The target is a DUF3310 domain-containing protein from an unclassified Sourvirus.

Target sequence: MSEPDHDPVNHPRHYTAHPSGVEAIEVTRLLPFDIGNAVKYVWRADLKNGTQDYDKALWYLDDALAFMPGPDPRPQAFLMTYLSLGQLTRLLAKVVDHEPKPDHRIFYRHIAAGDIVRARVLVESIVGDPDA

Starting binder sequence: MERIFMIIVLEAILESLEYVIAQPKLPEDDRKKVEKLRDWVRDVLENIDNYSNEELEKAFDEIIPQMEGLKKMILNFFKKYPQ

In silico complex, binder last:
Amino acid sequence: MSEPDHDPVNHPRHYTAHPSGVEAIEVTRLLPFDIGNAVKYVWRADLKNGTQDYDKALWYLDDALAFMPGPDPRPQAFLMTYLSLGQLTRLLAKVVDHEPKPDHRIFYRHIAAGDIVRARVLVESIVGDPDA
Amino acid sequence: MERIFMIIVLEAILESLEYVIAQPKLPEDDRKKVEKLRDWVRDVLENIDNYSNEELEKAFDEIIPQMEGLKKMILNFFKKYPQ
Repeated sequence: MSEPDHDPVNHPRHYTAHPSGVEAIEVTRLLPFDIGNAVKYVWRADLKNGTQDYDKALWYLDDALAFMPGPDPRPQAFLMTYLSLGQLTRLLAKVVDHEPKPDHRIFYRHIAAGDIVRARVLVESIVGDPDA
Repeated sequence: MERIFMIIVLEAILESLEYVIAQPKLPEDDRKKVEKLRDWVRDVLENIDNYSNEELEKAFDEIIPQMEGLKKMILNFFKKYPQ
């Protein structure tokens, strides 16, 4: 059964399946709230629609980082928040394999590695680079 | 599976395992289990040029469940000794 193209109330465009066939919820349900929301907004982001989705992703990445200890939170984030590592890495590998946007591929690799600092830097660079 | 994806994840696993190993209150039996996986991951990364993509993916698929198998012990340790 196909979804209607023009039903934004019942089928918002941000729920459209990724070219990999993976749905955003399959990934985000395996992540902590803030990190999952950042992924959700990168997932639906397209600069043709402005930067607001990337701006929302930045907010969530900043919120996640504010509650992480130390100047390099990667080991603790990876150990304490990525409890379904097998499922998460398989899903993200598939997403990356079929992701046409190079900057989104880099983002998802950083998420898979728990590198929230580099993920944030990447999203910020997308917003600040008119050639992105 | 992309080679760079596997390498980045393995590097994160290595750094996380080294962080756990460095914890002074970690029981020695638990430390040895973590060190065993750390040694394996480190050996793969140090010898990465000797791995084809297929060989790396096989190692990756074996390492991930081993990391998952340590997760309960690691989580319980950090509940007991928060940062």

All structures here are modelled, and every verdict on binding is a prediction drawn from them, not a measurement.

Round 1. How does the starting binder fare with glutamine in place of Glu2, threonine in place of Ile13, proline in place of Glu68 and alanine in place of Lys71?

Result: It is predicted to bind much more weakly. Gln2 hydrogen-bonds to target Asp97 but gives up a salt bridge to target Arg109. Pro68 loses a hydrogen bond to the backbone of target Leu85 and may distort the binder's third helix. The starting design stays.

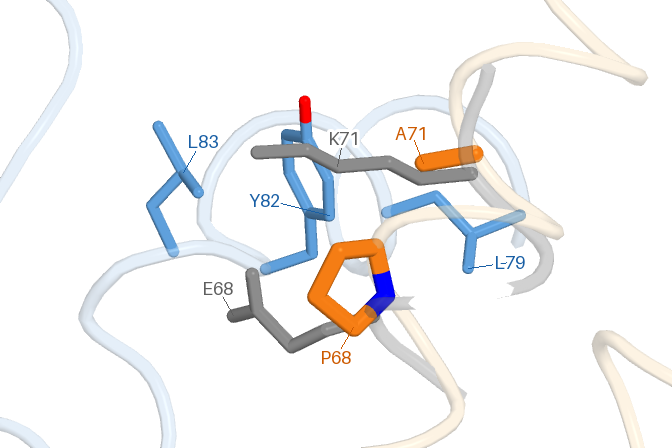
Pro68 and Ala71 near target Leu79, Tyr82 and Leu83, with the old binder laid onto the new pose (old side chains gray, new ones orange, target residues blue). Each close-up shows one of several predicted models, with close polar atoms joined by dashes; some don't hold up in repeat predictions, and the text doesn't count them.

Round 2. What follows from glutamine in place of Ala12, tryptophan in place of Tyr19, aspartate in place of Lys71 and methionine in place of Gln83?

Result: Predicted binding is far weaker, and no reliable pose emerges to explain why. Ala12 originally sits against target Phe78 and Ala113, where a longer, polar side chain may fit poorly.

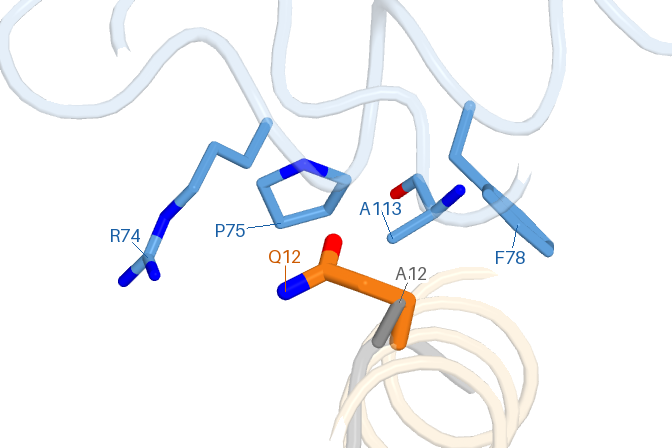
Gln12 in place of alanine, with target Arg74, Pro75, Phe78 and Ala113.

Round 3. What about asparagine in place of Glu2, glutamine in place of Glu15, arginine in place of Phe60 and proline in place of Glu68?

Result: This variant is also predicted to bind far more weakly, and its placement is uncertain. The edits remove the acids that paired with target Arg109 and Arg74, and the ring that rested on target Thr89. Any of these losses, or the proline, could contribute.

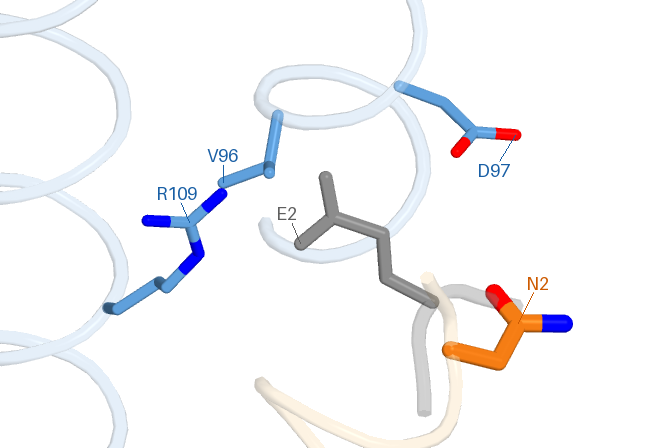
Asn2 near target Val96, Asp97 and Arg109, with the variant laid onto the earlier design's pose.

Round 4. What is the effect of phenylalanine in place of Met1 and tryptophan in place of Glu15?

Result: The binder is predicted to hold much more weakly. Phe1 keeps the contact with target Ala93 and adds Arg90. Trp15 lies against target Arg74 but cannot form glutamate's salt bridge, which suggests that bulk is a poor substitute for a polar partner here.

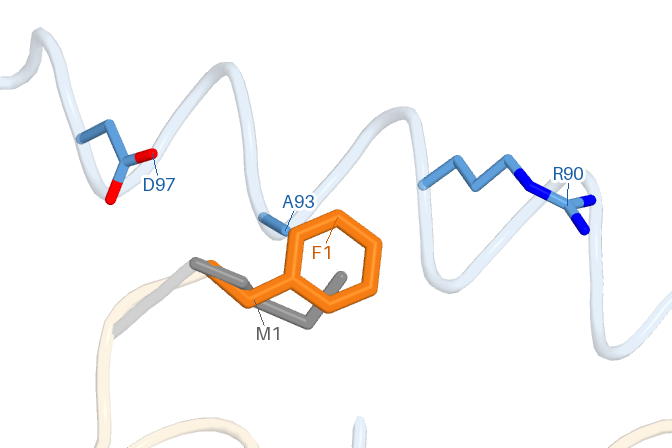
Phe1 in place of methionine, beside target Arg90, Ala93 and Asp97.

Round 5. How does the third helix take glutamine in place of both Ile64 and Leu75?

Result: It is predicted to bind more weakly. Ile64 lay against target Leu85 and Leu75 against target Met80, and neither glutamine keeps that contact. Polar amides probably suit these oily neighbours less well.

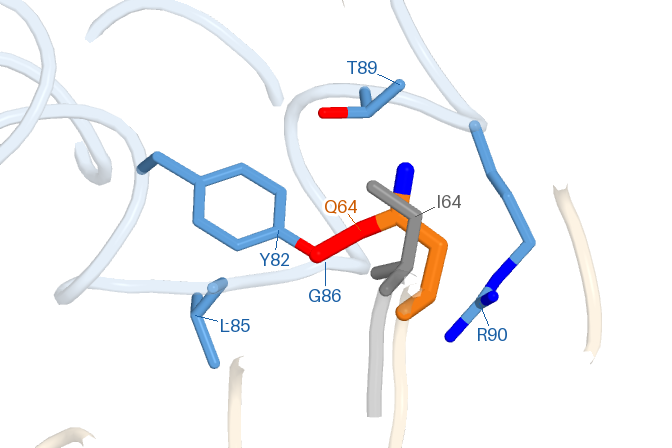
Gln64 in place of isoleucine, with target Tyr82, Leu85, Gly86, Thr89 and Arg90.

Round 6. What comes of tryptophan in place of both Ile4 and Val20, methionine in place of Ile13 and leucine in place of Ile64?

Result: Much weaker binding is predicted. Trp4 adds target Val96 and Leu64 keeps target Leu85, but Met13 leaves target Phe78 and Trp20 leaves target Leu79. Glu2 also loses its salt bridge. The larger side chains may unseat the first helix.

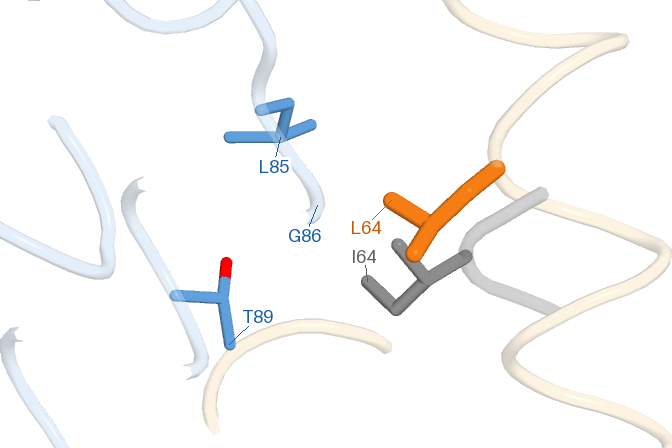
Leu64 in place of isoleucine, beside target Leu85, Gly86 and Thr89.

Round 7. What happens with phenylalanine in place of Lys71 and tyrosine in place of the binder's Phe78?

Result: The variant is predicted to bind more weakly. Phe71 settles against target Tyr82 and Leu83, where lysine only grazed Leu83, while Tyr78 stays peripheral. Binder Glu68 loses touch with target Ser84, but the contacts do not clearly explain the decline.

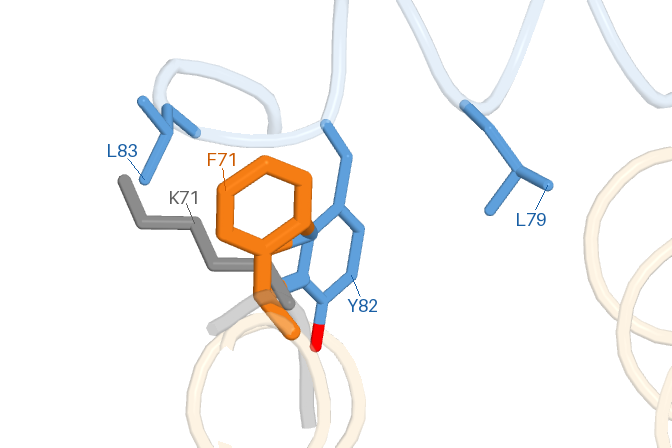
Phe71 in place of lysine, with target Leu79, Tyr82 and Leu83.

Round 8. How do threonine in place of Ile8 and arginine in place of Lys71 affect binding?

Result: This design is predicted to bind more tightly and becomes the best design so far. Thr8 keeps isoleucine's contact with target Arg109. Arg71 rests on target Met80 and hydrogen-bonds to the backbone of target Tyr82 and Leu83. Its several hydrogen-bond donors plausibly suit the exposed carbonyls there, though neither edit is tested alone.

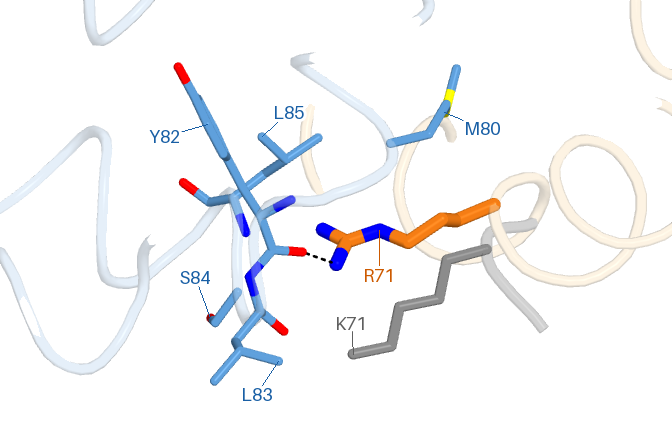
Arg71 in place of lysine, beside target Met80, Tyr82, Leu83, Ser84 and Leu85.

Round 9. With Thr8 and Arg71 carried forward, what do asparagine in place of Ile4 and glutamate in place of Gln83 do?

Result: Predicted binding is about the same, so neither edit is kept. Asn4 lies against target Arg109 as isoleucine did, suggesting that this position need not be hydrophobic. Binder residue 83 has little to do with the target in either form.

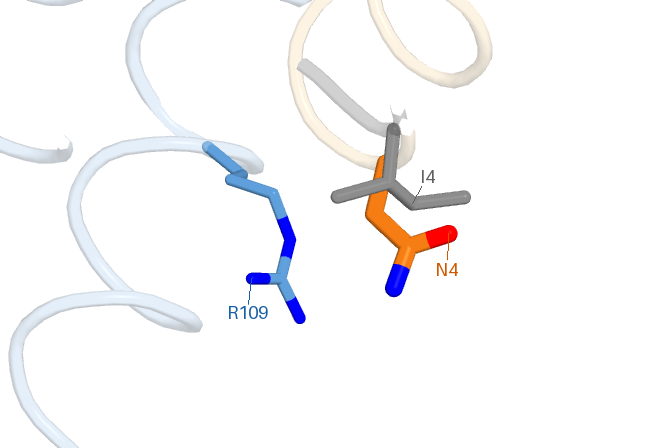
Asn4 in place of isoleucine, next to target Arg109.

Round 10. What about valine in place of Glu68 and glutamate in place of Arg71?

Result: The binder is predicted to bind far more weakly. Val68 loses the hydrogen bond to the backbone of target Leu85. Glu71 still touches target Met80, but a carboxylate cannot donate arginine's bonds to the backbone of target Tyr82 and Leu83. Losing both anchors is the likely cost.

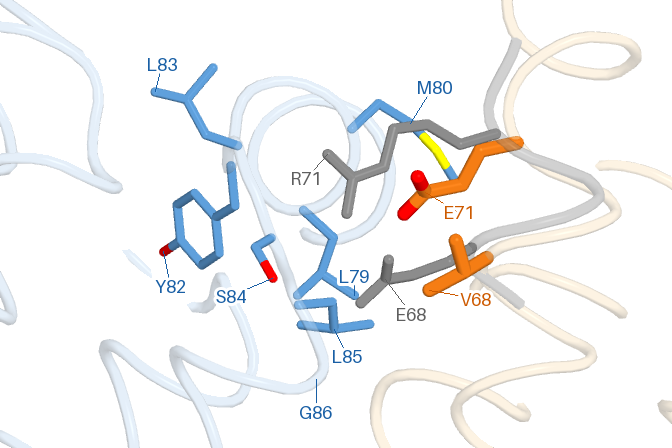
Val68 and Glu71 with target Leu79, Met80 and Tyr82 through Gly86.

Round 11. How does the binder respond to isoleucine in place of Ala12 and alanine in place of Leu75?

Result: It is predicted to bind more weakly. Ile12 adds target Arg74 and Phe78, yet binder Thr8 and Val9 lose target Arg109 and Ala112, as if the extra bulk lifts the helix. Ala75 also gives up most of leucine's contact with target Met80.

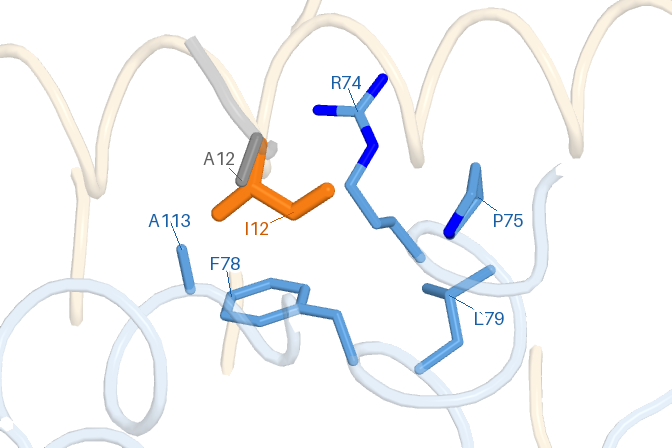
Ile12 in place of alanine, among target Arg74, Pro75, Phe78, Leu79 and Ala113.

Round 12. What follows from aspartate in place of Glu2 and asparagine in place of Glu15?

Result: Tighter binding is predicted, making this the best design so far. Asp2 keeps the salt bridge to target Arg109 and adds contact with target Val96 and a backbone hydrogen bond to target Asp97, despite their like charges. Glu15 had only brushed target Pro75 in the preceding design, whereas Asn15 hydrogen-bonds to target Asp72 and lies against Arg74. A neutral amide may sit comfortably between those opposite charges.

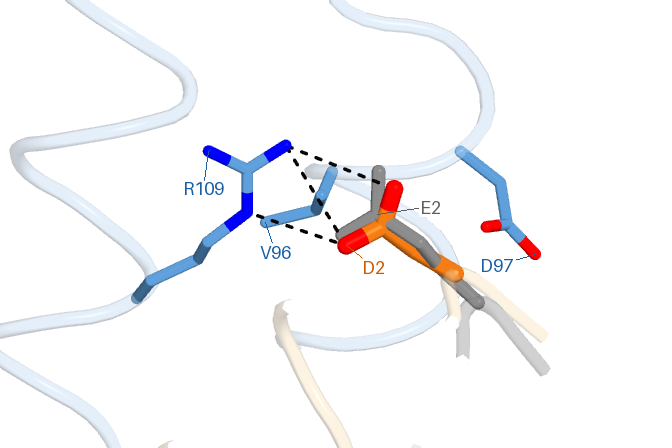
Asp2 in place of glutamate, with target Val96, Asp97 and Arg109.

Round 13. With Asp2 and Asn15 now included, what comes of serine in place of Thr8 and methionine in place of Ile13?

Result: The variant is predicted to bind much more weakly. Lacking threonine's methyl group, Ser8 only skims target Arg109. Met13 still meets target Phe78, though a flexible chain may fit less snugly than isoleucine. These modest changes do not fully explain so large a drop.

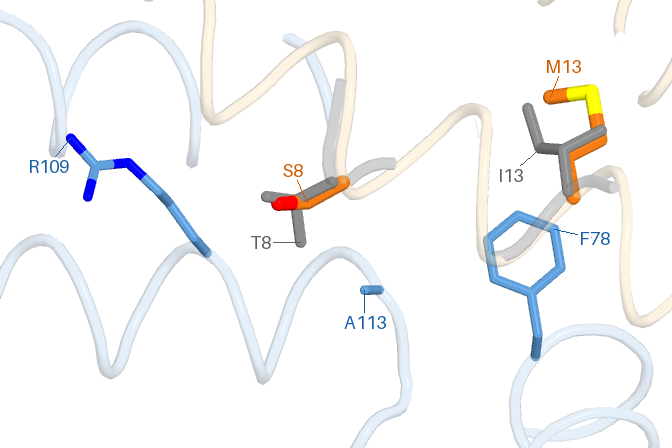
Ser8 and Met13 with target Phe78, Arg109 and Ala113.

Round 14. What is the effect of glutamate in place of Ile4, phenylalanine in place of Trp40, leucine in place of Asp61 and lysine in place of Arg71?

Result: Predicted binding hardly changes, and the edits are not kept. Glu4 stays against target Arg109, while positions 40 and 61 remain clear of the target. Lys71 retains only the Tyr82 bond among arginine's hydrogen bonds to the target backbone, so a positive donor may matter more than arginine itself.

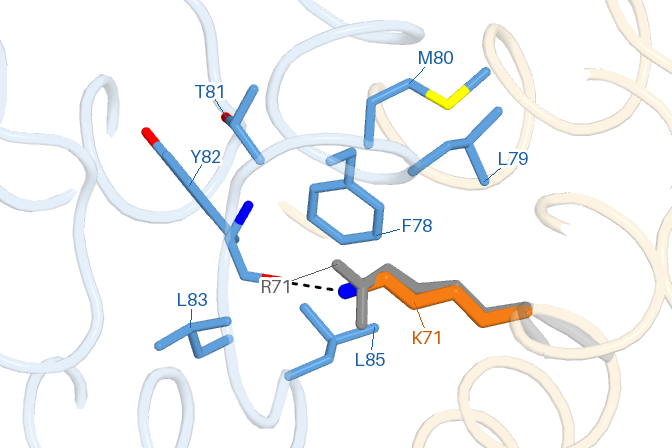
Lys71 in place of arginine, beside target Phe78 through Leu83 and Leu85.

Round 15. What happens with leucine in place of both Tyr19 and Glu68?

Result: The binder is predicted to hold far more weakly. Leu19 still touches target Pro75, but lacks the aromatic face that often pairs well with proline. Leu68 loses both the contact with target Leu85 and the hydrogen bond to its backbone. Either edit could be responsible.

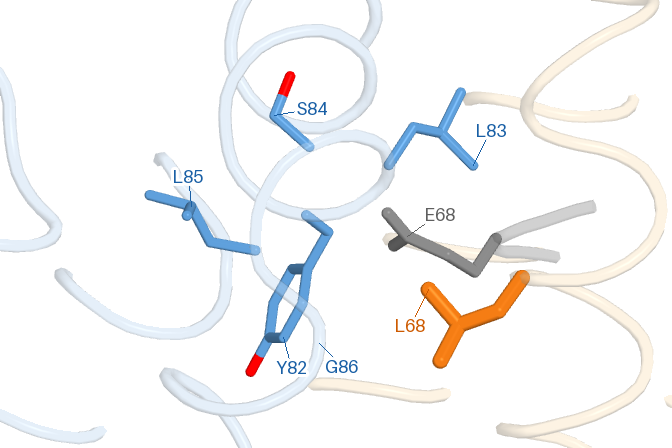
Leu68 in place of glutamate, with target Tyr82 through Gly86.

Round 16. How do tyrosine in place of Met1 and tryptophan in place of Ala12 fare?

Result: Much weaker binding is predicted. Tyr1 keeps methionine's contact with target Ala93. Trp12 spreads from target Ala113 to Arg74, Pro75, Phe78 and Gly114, but binder Ile13 and Ser16 come away from target Phe78 and Leu79. As with isoleucine, bulk here seems to displace its neighbours.

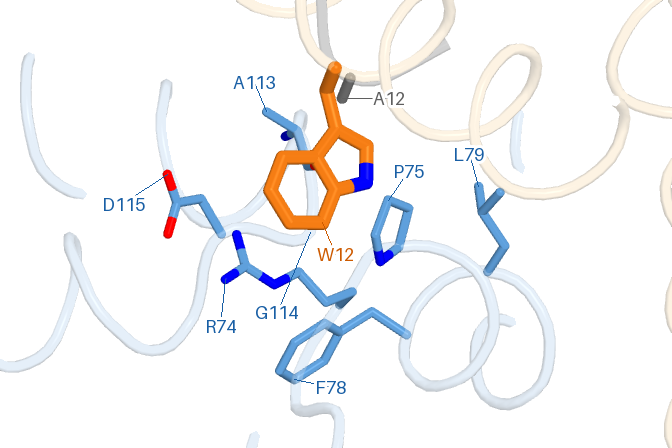
Trp12 in place of alanine, among target Arg74, Pro75, Phe78, Leu79, Ala113, Gly114 and Asp115.

Round 17. What about glutamate in place of Ile4, phenylalanine in place of Ser16, lysine in place of Leu70 and asparagine in place of Tyr81?

Result: This design is predicted to bind more tightly and becomes the best design so far. Where serine met only target Leu79, Phe16 covers Pro75, Phe78, Leu79 and Tyr82. Filling that hydrophobic patch is the likeliest source of the gain, since Glu4 simply stays on target Arg109, Lys70 grazes target Tyr82 and Asn81 makes no lasting contact. The gain comes even though binder Glu68 lets go of target Leu85.

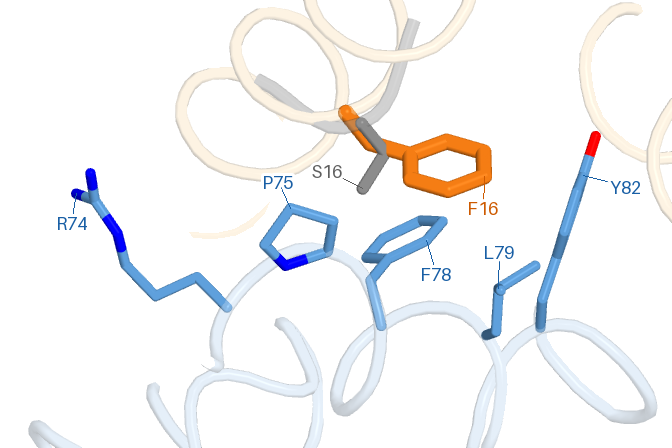
Phe16 in place of serine, with target Arg74, Pro75, Phe78, Leu79 and Tyr82.

Round 18. With those four edits retained, what do asparagine in place of Tyr19 and alanine in place of Ile74 do?

Result: The variant is predicted to bind more weakly. Asn19 leaves target Pro75, and both Ala74 and binder Phe16 lose target Tyr82. The smaller side chains probably uncover the edges of the hydrophobic patch.

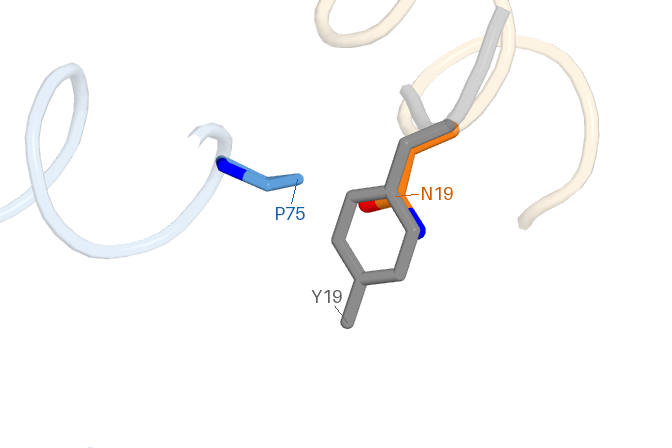
Asn19 in place of tyrosine, with target Pro75.

The best design overall comes from round 17 and is predicted to bind much more tightly than the starting binder. It carries Asp2, Glu4, Thr8, Asn15, Phe16, Lys70, Arg71 and Asn81.

Final binder sequence: MDREFMITVLEAILNFLEYVIAQPKLPEDDRKKVEKLRDWVRDVLENIDNYSNEELEKAFDEIIPQMEGKRKMILNFFKKNPQ

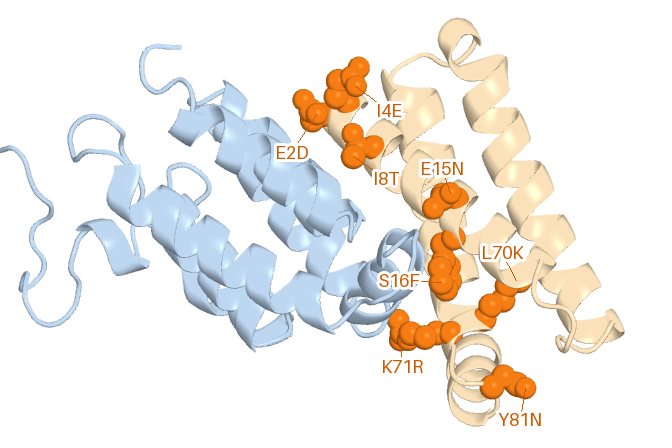
The whole final complex, with the target pale blue, the binder pale orange and side chains that differ from the start as orange spheres.

The predictions favor a binder that covers the target's hydrophobic surface with its first and third helices. On the first, Phe5 and Val9 meet the region around target Thr89 and Ala112, while Ile13 and the aromatic Phe16 and Tyr19 cover target Pro75, Phe78 and Leu79. On the third, Phe60, Ile64, Met67 and Ile74 lie along target Thr89, Leu85 and Tyr82.

At the edges, the predictions favor polar partners: a short acid at binder position 2 for target Arg109, asparagine at 15, glutamate at 68 and a positive donor at 71 for the backbone around target Tyr82. Position 4 tolerates polar side chains, and threonine serves at 8.

Because the edits come in groups, these preferences remain inferences. The predictions argue against enlarging binder Ala12, putting rings at 1 or 15, replacing Ile13, Tyr19 or Glu68, shrinking Ile74 or Leu75, and placing an acid at 71.